The binder covered a largely helical surface of Fructilactobacillus dUTPase, together with an adjoining loop, where nonpolar side chains lay among lysines, histidines and other polar residues. The target had this sequence: MNIETMCKKTVNLYRQYDAKRQFIWKDTEHLSSILVSLNIHLGQLAEVCGLDYTKIDGITDSSKELRLEKLVVVMQDFILLSTICNWTDKLSISEKETKRLTILPKDDKNQLNILYLSIENMLLKSFYEKDVIAFHHAWILFLKWGKTDLNFTENEIQVAFQKKIEKDLKLI

The starting design was a minibinder of 77 residues: SAAQEAVHRRLREIELLIMAVLGEPSATSEDVDKAYSIFLAILGADEDDDDAGEVAEALFERVSRLLARVQERRRRQ

Predicted starting complex, target first:
């Protein structure tokens, strides 16, 4: 999985989109907007993964393809957030650490709830405290969710990410 | 190998205890930071090292004590 390439493509996409909208961001408005978008999309990922305990009348178990699609949207938001904060170096993870993540235990539903809440907690800490370490924590927990709990390979993520970028470029 | 599998099993147990700490309502910011520090340590652990089992046991003891302290704080409330 080539994080550097993913970052370049995401930044290029949203620079084009902002230019077409003739949108000029104030720094605080941009950062908070990206974080809200990330939180919305993280919740959508949780929804398609079946974490909505209170849902009464719906089928929440989704296809592998839909879960991967939602994962990639969140990944794009993490990249945007990192770019605005100048924290893109904190998206890097070694090949050894990547392999280790895949051998960690697959979370049950209650553990996934804690994982979700931990990601949210670290994202809020990163925002309010300007805490790059908390940002890195959120990213690592998110990668564990995708690679271990959802069992996506790096190739599957890379292909889905590229597909999402191509789709978005057609829409703007 | 059997030794590597024993280390992997212990690392899995450590991760479960980390998640237990993160889920405790009484966990402070310091407790969360310590749990994450242990999480980073298991990501970097080398199960091929001669002392991998001793390192895994030390990390297990650290997270177990952390969890016990957090649970003790909750009981005092």
């Amino acid at each position: 999985m080539n994080i550097e390439t993913m970052c370049k493509k995401t930044v290029n996409l949203y620079r084009q989109y902002d230019a077409k909208r003739q949108f000029i961001w104030k720094d605080t408005e941009h950062l908070s907007s990206i974080l809200v978008s990330l939180n919305i999309h993280l919740g959508q990922l949780a929804e398609v993964c079946g974490l909505d305990y209170t849902k009464i009348d719906g089928i929440t178990d989704s296809s592998k393809e839909l879960r991967l699609e939602k994962l990639v949207v969140v990944m794009q938001d993490f990249i945007l957030l990192s770019t605005i904060c100048n924290w893109t170096d904190k998206l890097s993870i070694s090949e050894k650490e990547t392999k280790r993540l895949t051998i960690l235990p697959k979370d049950d539903k209650n553990q996934l709830n804690i994982l979700y809440l931990s990601i949210e907690n670290m994202l809020l800490k990163s925002f309010y405290e300007k805490d790059v370490i908390a940002f890195h924590h959120a990213w690592i927990l998110f990668l564990k969710w995708g690679k271990t709990d959802l069992n996506f390979t790096e190739n599957e993520i890379q292909v889905a990410f590229q597909k999402k970028i191509e789709k978005d470029l057609k829409l703007i | 190998s059997a030794a590597q599998e024993a280390v992997h099993r212990r690392l899995r147990e450590i991760e479960l205890l980390i998640m237990a700490v993160l889920g405790e309502p009484s966990a402070t910011s310091e407790d969360v930071d310590k749990a994450y520090s242990i999480f980073l340590a298991i990501l970097g652990a080398d199960e091929d090292d001669d002392d991998a089992g001793e390192v895994a046991e030390a990390l297990f003891e650290r997270v177990s004590r952390l969890l016990a302290r957090v649970q003790e704080r909750r009981r005092r409330q």

All structures and effects on binding described here were computational predictions, not measurements. Each variant was built on the incumbent, the best design up to that point.

The first variant changed Gly44 to Lys at the end of the binder's second helix, where the glycine backbone hydrogen-bonded to target Lys96. This binder was predicted to bind about as avidly as the starting design, which remained the incumbent. Lys44 only grazed target Glu97 and the backbone bond disappeared, while binder Tyr36 gained packing and a hydrogen bond with target Ser118. These changes may have offset each other.

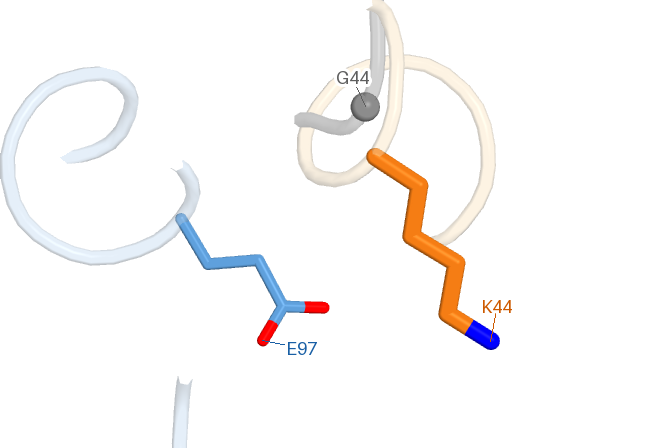
Gly44 to Lys is shown near target Glu97, with the old residue in gray, the new one in orange and the target in blue. In every panel, a dashed line is a polar contact in that particular model; the discussion ignores those that don't recur across predictions.

Glu15 to Arg, in the first helix, was paired with Asp33 to Thr, in the second. Glu15 had rested on target Leu104 and Pro105, near the like charge of Asp107, and formed a salt bridge with Lys144; Asp33 had bridged to target Lys125. The predicted result was a loss of binding, and the pair was dropped. The binder could no longer be placed reliably on the target, perhaps because the acidic partners of both lysines were gone.

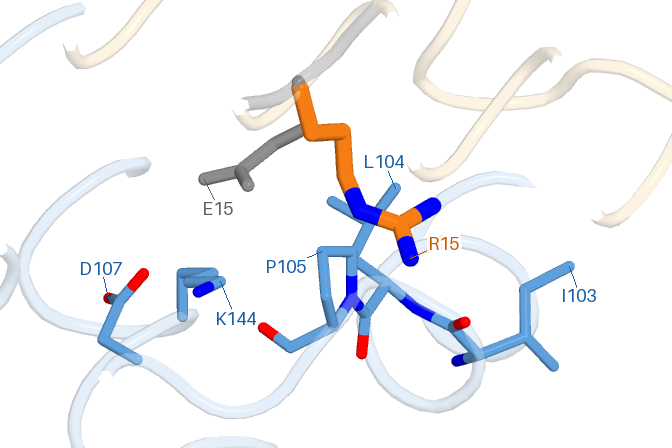
Glu15 to Arg, with the variant overlaid on the earlier design's pose, appears beside target Leu104, Pro105, Asp107 and Lys144.

Tyr36 to Leu altered a second-helix residue that lay against target His137. Binding was expected to increase greatly, and this variant became the incumbent. Leu36 kept His137 and reached target Met122 and Leu141, suggesting that a compact nonpolar side chain suited this patch better than a phenol ring. Binder Ser29 and Val32 also engaged the target, although His8 and Glu15 lost packing.

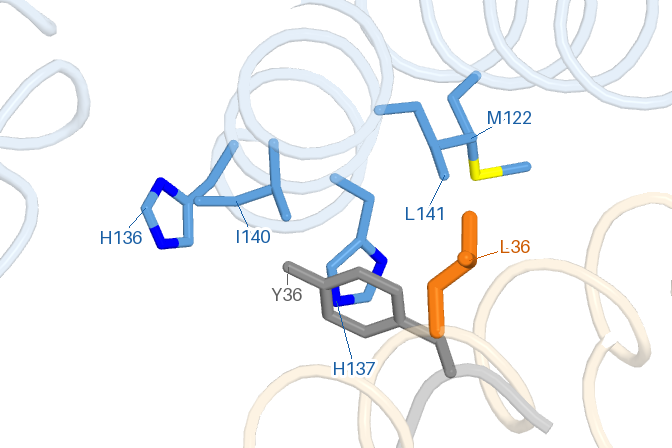
Tyr36 to Leu is shown among target Met122, His137 and Leu141.

Phe39 to Ile and Ile42 to Tyr came together in the second helix. Phe39 had contacted target Leu104, Ile140 and Lys144, whereas Ile42 only brushed target Arg100. There was reason to expect much weaker binding, so neither was kept. Tyr42 settled against target Arg100 and Leu104, but Ile39 scarcely reached Ile140 and Leu141. The shorter, branched side chain probably left space that the ring had filled, though the two effects were not separated.

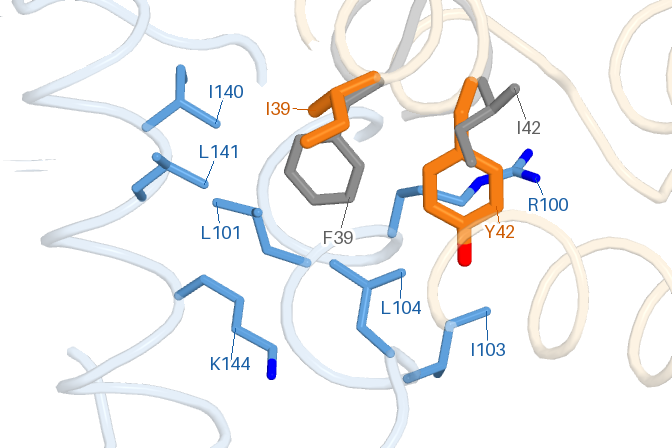
Phe39 to Ile and Ile42 to Tyr appear with target Arg100, Leu104, Ile140 and Leu141.

In the first helix, Arg12 to Ile accompanied Glu15 to Tyr. Arg12 had leaned on target Pro105, while Glu15 now made only glancing contact with Leu104 and Lys144. This binder was predicted to bind more avidly than the incumbent, and replaced it. Ile12 retained Pro105, and Tyr15 lay against target Leu104, Pro105 and Lys144, hydrogen-bonding to Asp107 and Lys144. Binder His8 and Met19 regained packing. Tyrosine plausibly served both the nonpolar and the charged parts of this site, but its contribution was not isolated.

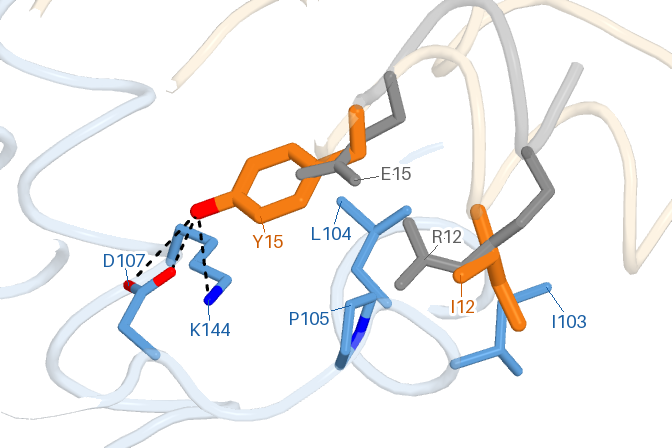
Glu15 to Tyr and Arg12 to Ile are drawn beside target Leu104, Pro105, Asp107 and Lys144.

Tyr15 to Asp was then combined with Phe39 to Ile, replacing that hydrogen-bonded tyrosine and the ring resting on target Leu104, Ile140 and Leu141. The computed result was a large loss of binding, and the incumbent stood. Asp15 still touched target Leu104 and Pro105 but lacked the hydrogen bonds, and Ile39 again fell short. Either shortened side chain could have contributed.

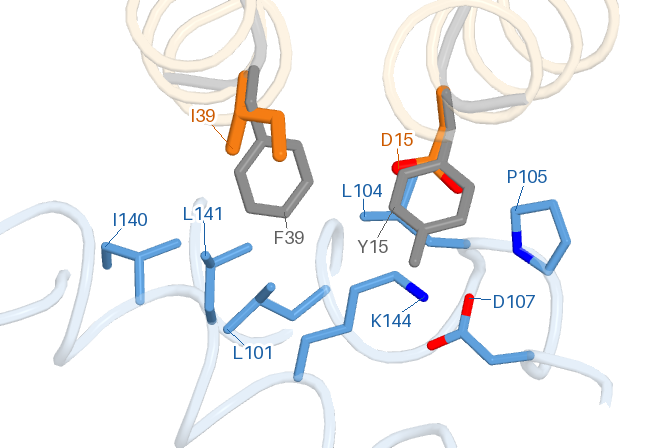
Tyr15 to Asp and Phe39 to Ile are shown with target Leu104, Pro105, Asp107, Ile140 and Leu141.

Phe39 to Ala, made alone, took the same ring away from target Leu104, Ile140 and Leu141. Binding was expected to decrease, so Phe39 stayed. Ala39 made no consistent contact, and binder Met19 lost target Leu115, although Ser29 and Val32 regained their contacts. This single substitution supported the inference that the ring mattered by spanning nonpolar residues of the target's loop and a helix.

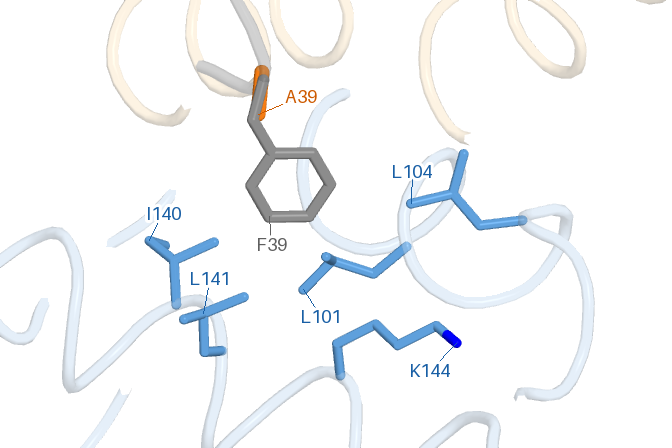
Phe39 to Ala appears among target Leu104, Ile140 and Leu141.

Leu11 to Met changed a first-helix residue lying against target Arg100. There was reason to expect neither stronger nor weaker binding, and Leu11 was retained. Methionine made the same contact, so either nonpolar side chain apparently sufficed.

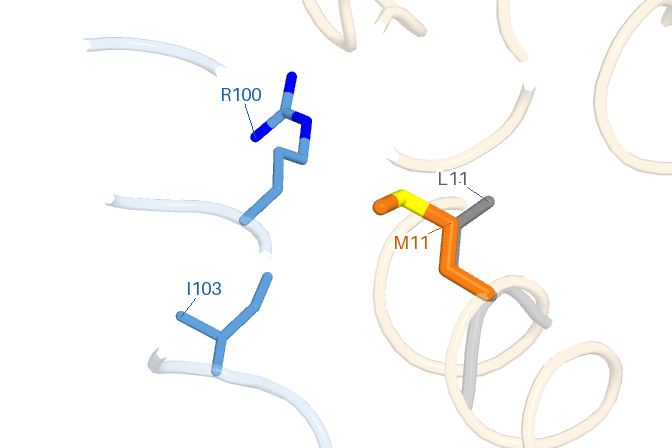
Leu11 to Met is drawn near target Arg100 and Ile103.

Met19 to Phe, in the first helix, was joined by Leu40 to Tyr, in the second. Met19 had touched target Gln111, Ile114 and Leu115, and Leu40 had touched target His136, His137 and Ile140. The variant was predicted to bind less avidly and was set aside. Phe19 lost Gln111, while Tyr40 kept only His136. Rigid rings may have followed these surfaces less closely than the aliphatic chains did.

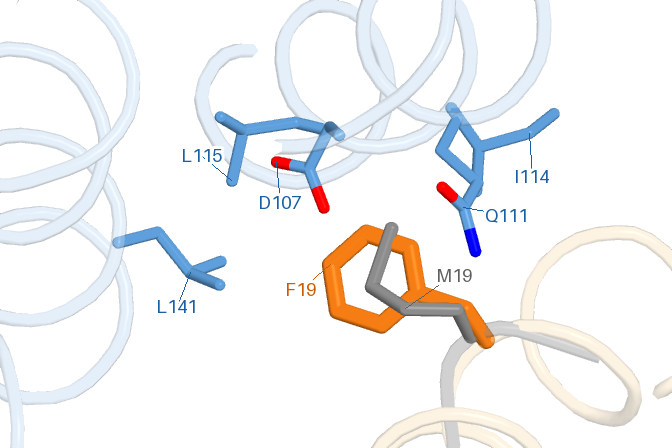
Met19 to Phe is shown beside target Gln111, Ile114 and Leu115.

Another variant carried Leu16 to Tyr and Leu43 to Asp. Leu16 had skimmed target Pro105 and Gln111, while Leu43, late in the second helix, nestled against target Glu97, Arg100 and Leu101. The predicted result was a severe loss of binding, and both were discarded. Tyr16 rested on Pro105, but Asp43 kept only Glu97, a like charge, and the binder's loop lost its bonds to Arg100. Repulsion and lost nonpolar packing at position 43 offered the likeliest explanation.

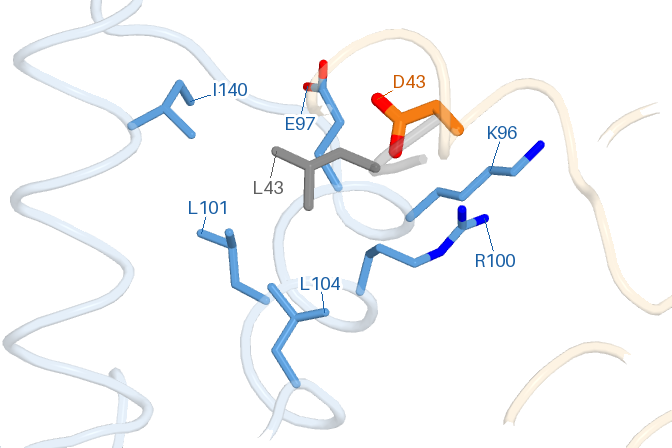
Leu43 to Asp appears with target Glu97, Arg100 and Leu101.

Ile12 to Glu and Leu36 to Glu replaced, respectively, a residue on target Pro105 and one among target Met122, His137 and Leu141. Binding was expected to fall sharply, leaving the incumbent in place. Glu12 still touched Pro105. Glu36 hydrogen-bonded to His137 but gave up Met122 and Leu141, and binder Leu40 lost target His136 and Ile140. A hydrogen bond probably could not repay the cost of placing a charge in that nonpolar patch, although Glu12 may have contributed.

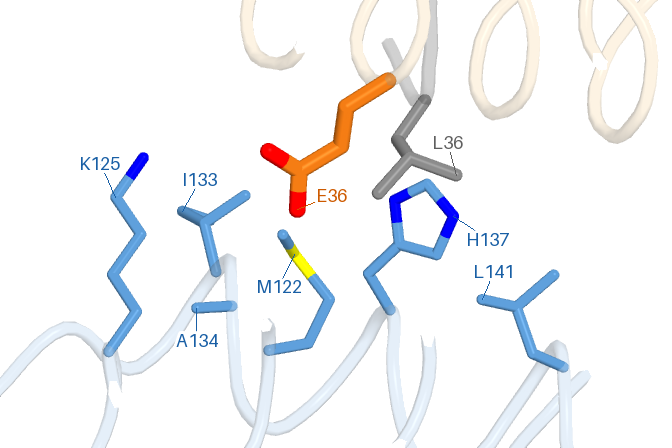
Leu36 to Glu is drawn among target Met122, His137 and Leu141.

Gly23 to Phe added a ring where the first helix had hardly met target Ile114. There was reason to expect about the same binding, and Gly23 remained. Phe23 lay against Ile114, and binder Leu11 and Tyr15 gained contacts, but Met19 and Leu43 lost some. Packing seemed to have been redistributed without net benefit.

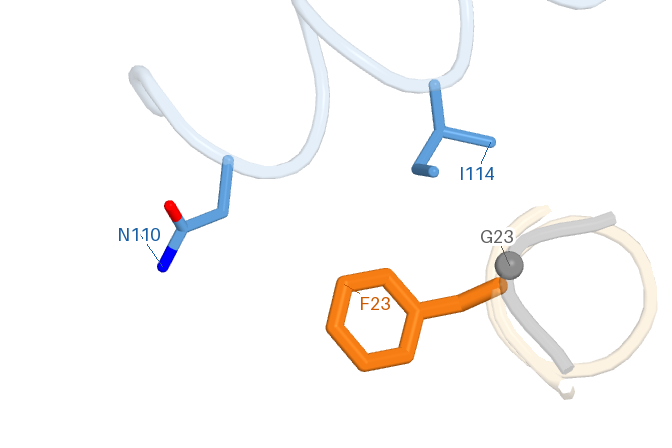
Gly23 to Phe is shown near target Asn110 and Ile114.

Leu43 to Arg exchanged the leucine seated on target Glu97, Arg100 and Leu101. This binder was predicted to bind far less avidly and was not carried forward. Yet Arg43 formed a salt bridge with Glu97, hydrogen-bonded to target His136 and touched Leu101 and Ile140. It left Arg100, and binder Leu40 lost Ile140, but contacts alone did not explain so large an effect. Partly burying a charge may have cost more than the new bonds returned, which would also fit the aspartate variant.

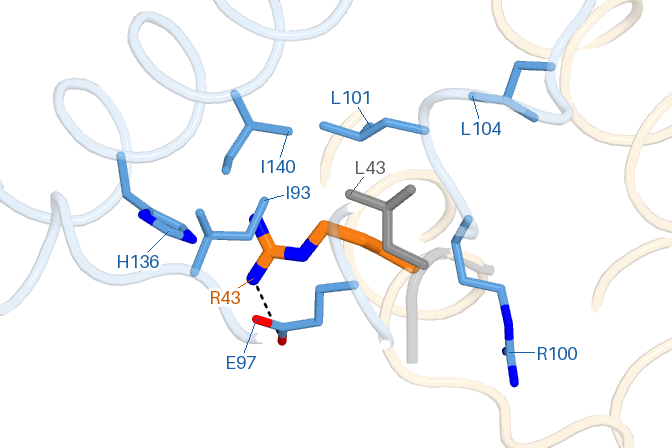
Leu43 to Arg appears among target Glu97, Leu101, His136 and Ile140.

Leu36 to Tyr was tried with Ala45 to Val. Leu36 had contacted target Met122, His137 and Leu141, and the backbone of Ala45, in the binder's loop, had hydrogen-bonded to target Arg100. The modelled result was a loss of binding, so the incumbent held. Val45 preserved the backbone bond, while Tyr36 kept the leucine's partners and added packing and a hydrogen bond with target Ser118. The contacts did not account for the loss, but it agreed with the earlier preference for leucine.

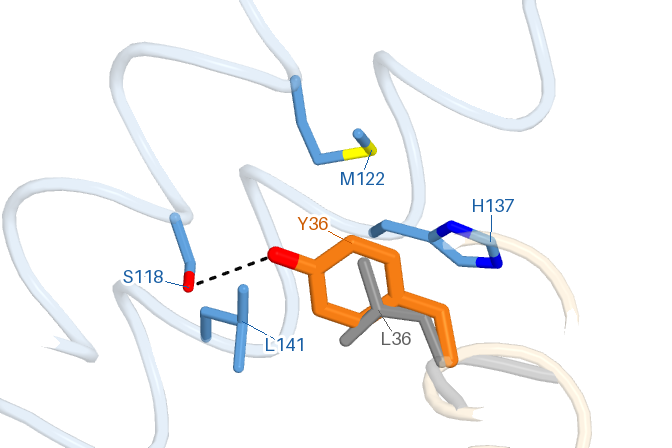
Leu36 to Tyr is drawn with target Ser118, Met122, His137 and Leu141.

Met19 to Glu came with Val32 to Pro. Met19 had lain across target Gln111, Ile114 and Leu115, while Val32, in the second helix, only grazed target Asn121 and Met122. Binding was expected to decrease greatly, and the pair was rejected. No dependable arrangement of the complex emerged. Glutamate may have been ill suited to nonpolar neighbors, and proline, which lacks a backbone amide hydrogen, may have disrupted the helix.

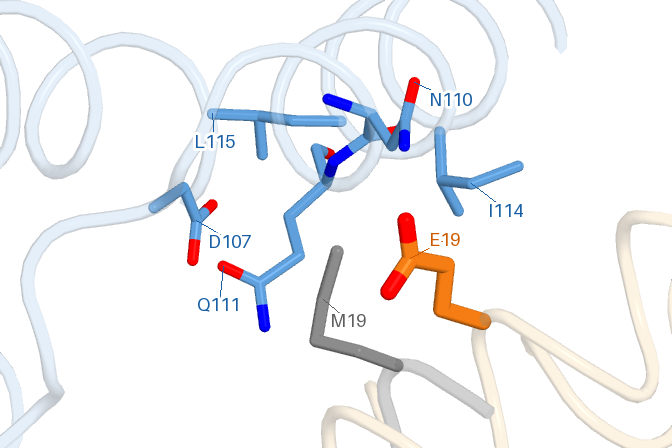
Met19 to Glu is shown beside target Gln111, Ile114 and Leu115.

Ile12 to Arg was combined with Ala45 to Val, changing the residue on target Pro105 and the one whose backbone bonded to target Arg100. There was reason to expect stronger binding, and both were adopted. Arg12 kept Pro105 and hydrogen-bonded to the backbone of target Ile103, while Val45 maintained the loop's bond. Binder Tyr15 and Phe39 gained packing on target Asp107 and Lys144, respectively, though Leu11 left Arg100. Arginine's long reach may have helped, but neither substitution was tested alone.

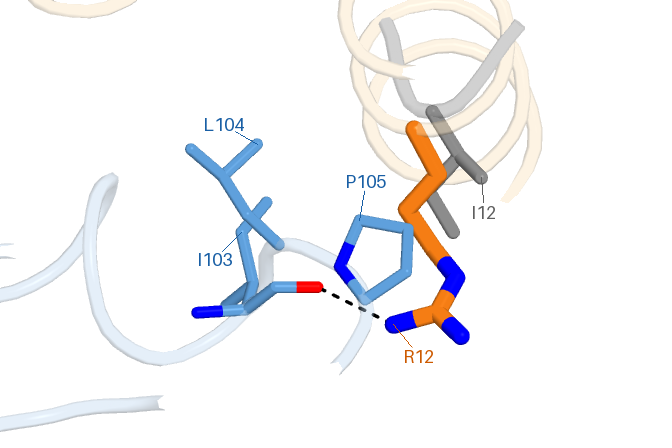
Ile12 to Arg appears near target Ile103, Leu104 and Pro105.

This last variant was the best overall and was predicted to bind far better than the start, through a confidently modelled interface. With Arg12 restored, its net changes were Glu15 to Tyr, Tyr36 to Leu and Ala45 to Val: SAAQEAVHRRLREIYLLIMAVLGEPSATSEDVDKALSIFLAILGVDEDDDDAGEVAEALFERVSRLLARVQERRRRQ

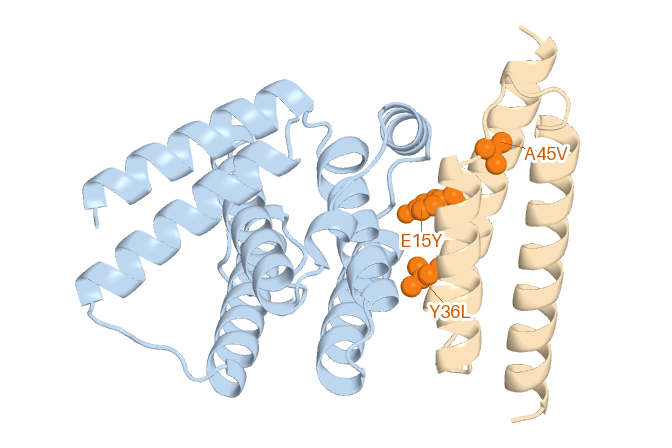
The whole final complex is shown with the target in pale blue, the binder in pale orange and the side chains that differ from the start as orange spheres.

The predictions favored a binder with a nonpolar ridge along its second helix: leucine at 36 against target Met122, His137 and Leu141, phenylalanine at 39 across Leu104, Ile140 and Leu141, and leucine at 43 against Arg100 and Leu101. Evidence from paired substitutions also favored leucine at 40, methionine at 19, a hydrogen-bonding tyrosine at 15, and arginine at 12 together with valine at 45. Around this core, binder Asp33, Asp46 and Glu47 paired with target Lys125, Lys96 and Arg100, respectively. Substitutions at binder positions 11, 23 and 44 made little predicted difference. The predictions disfavored a small side chain at 39, tyrosine at 36 and a charge at 43, even one that formed a salt bridge. They also went against paired changes that included aspartate or arginine at 15, glutamate at 19 or 36, rings at 19 and 40, or proline at 32.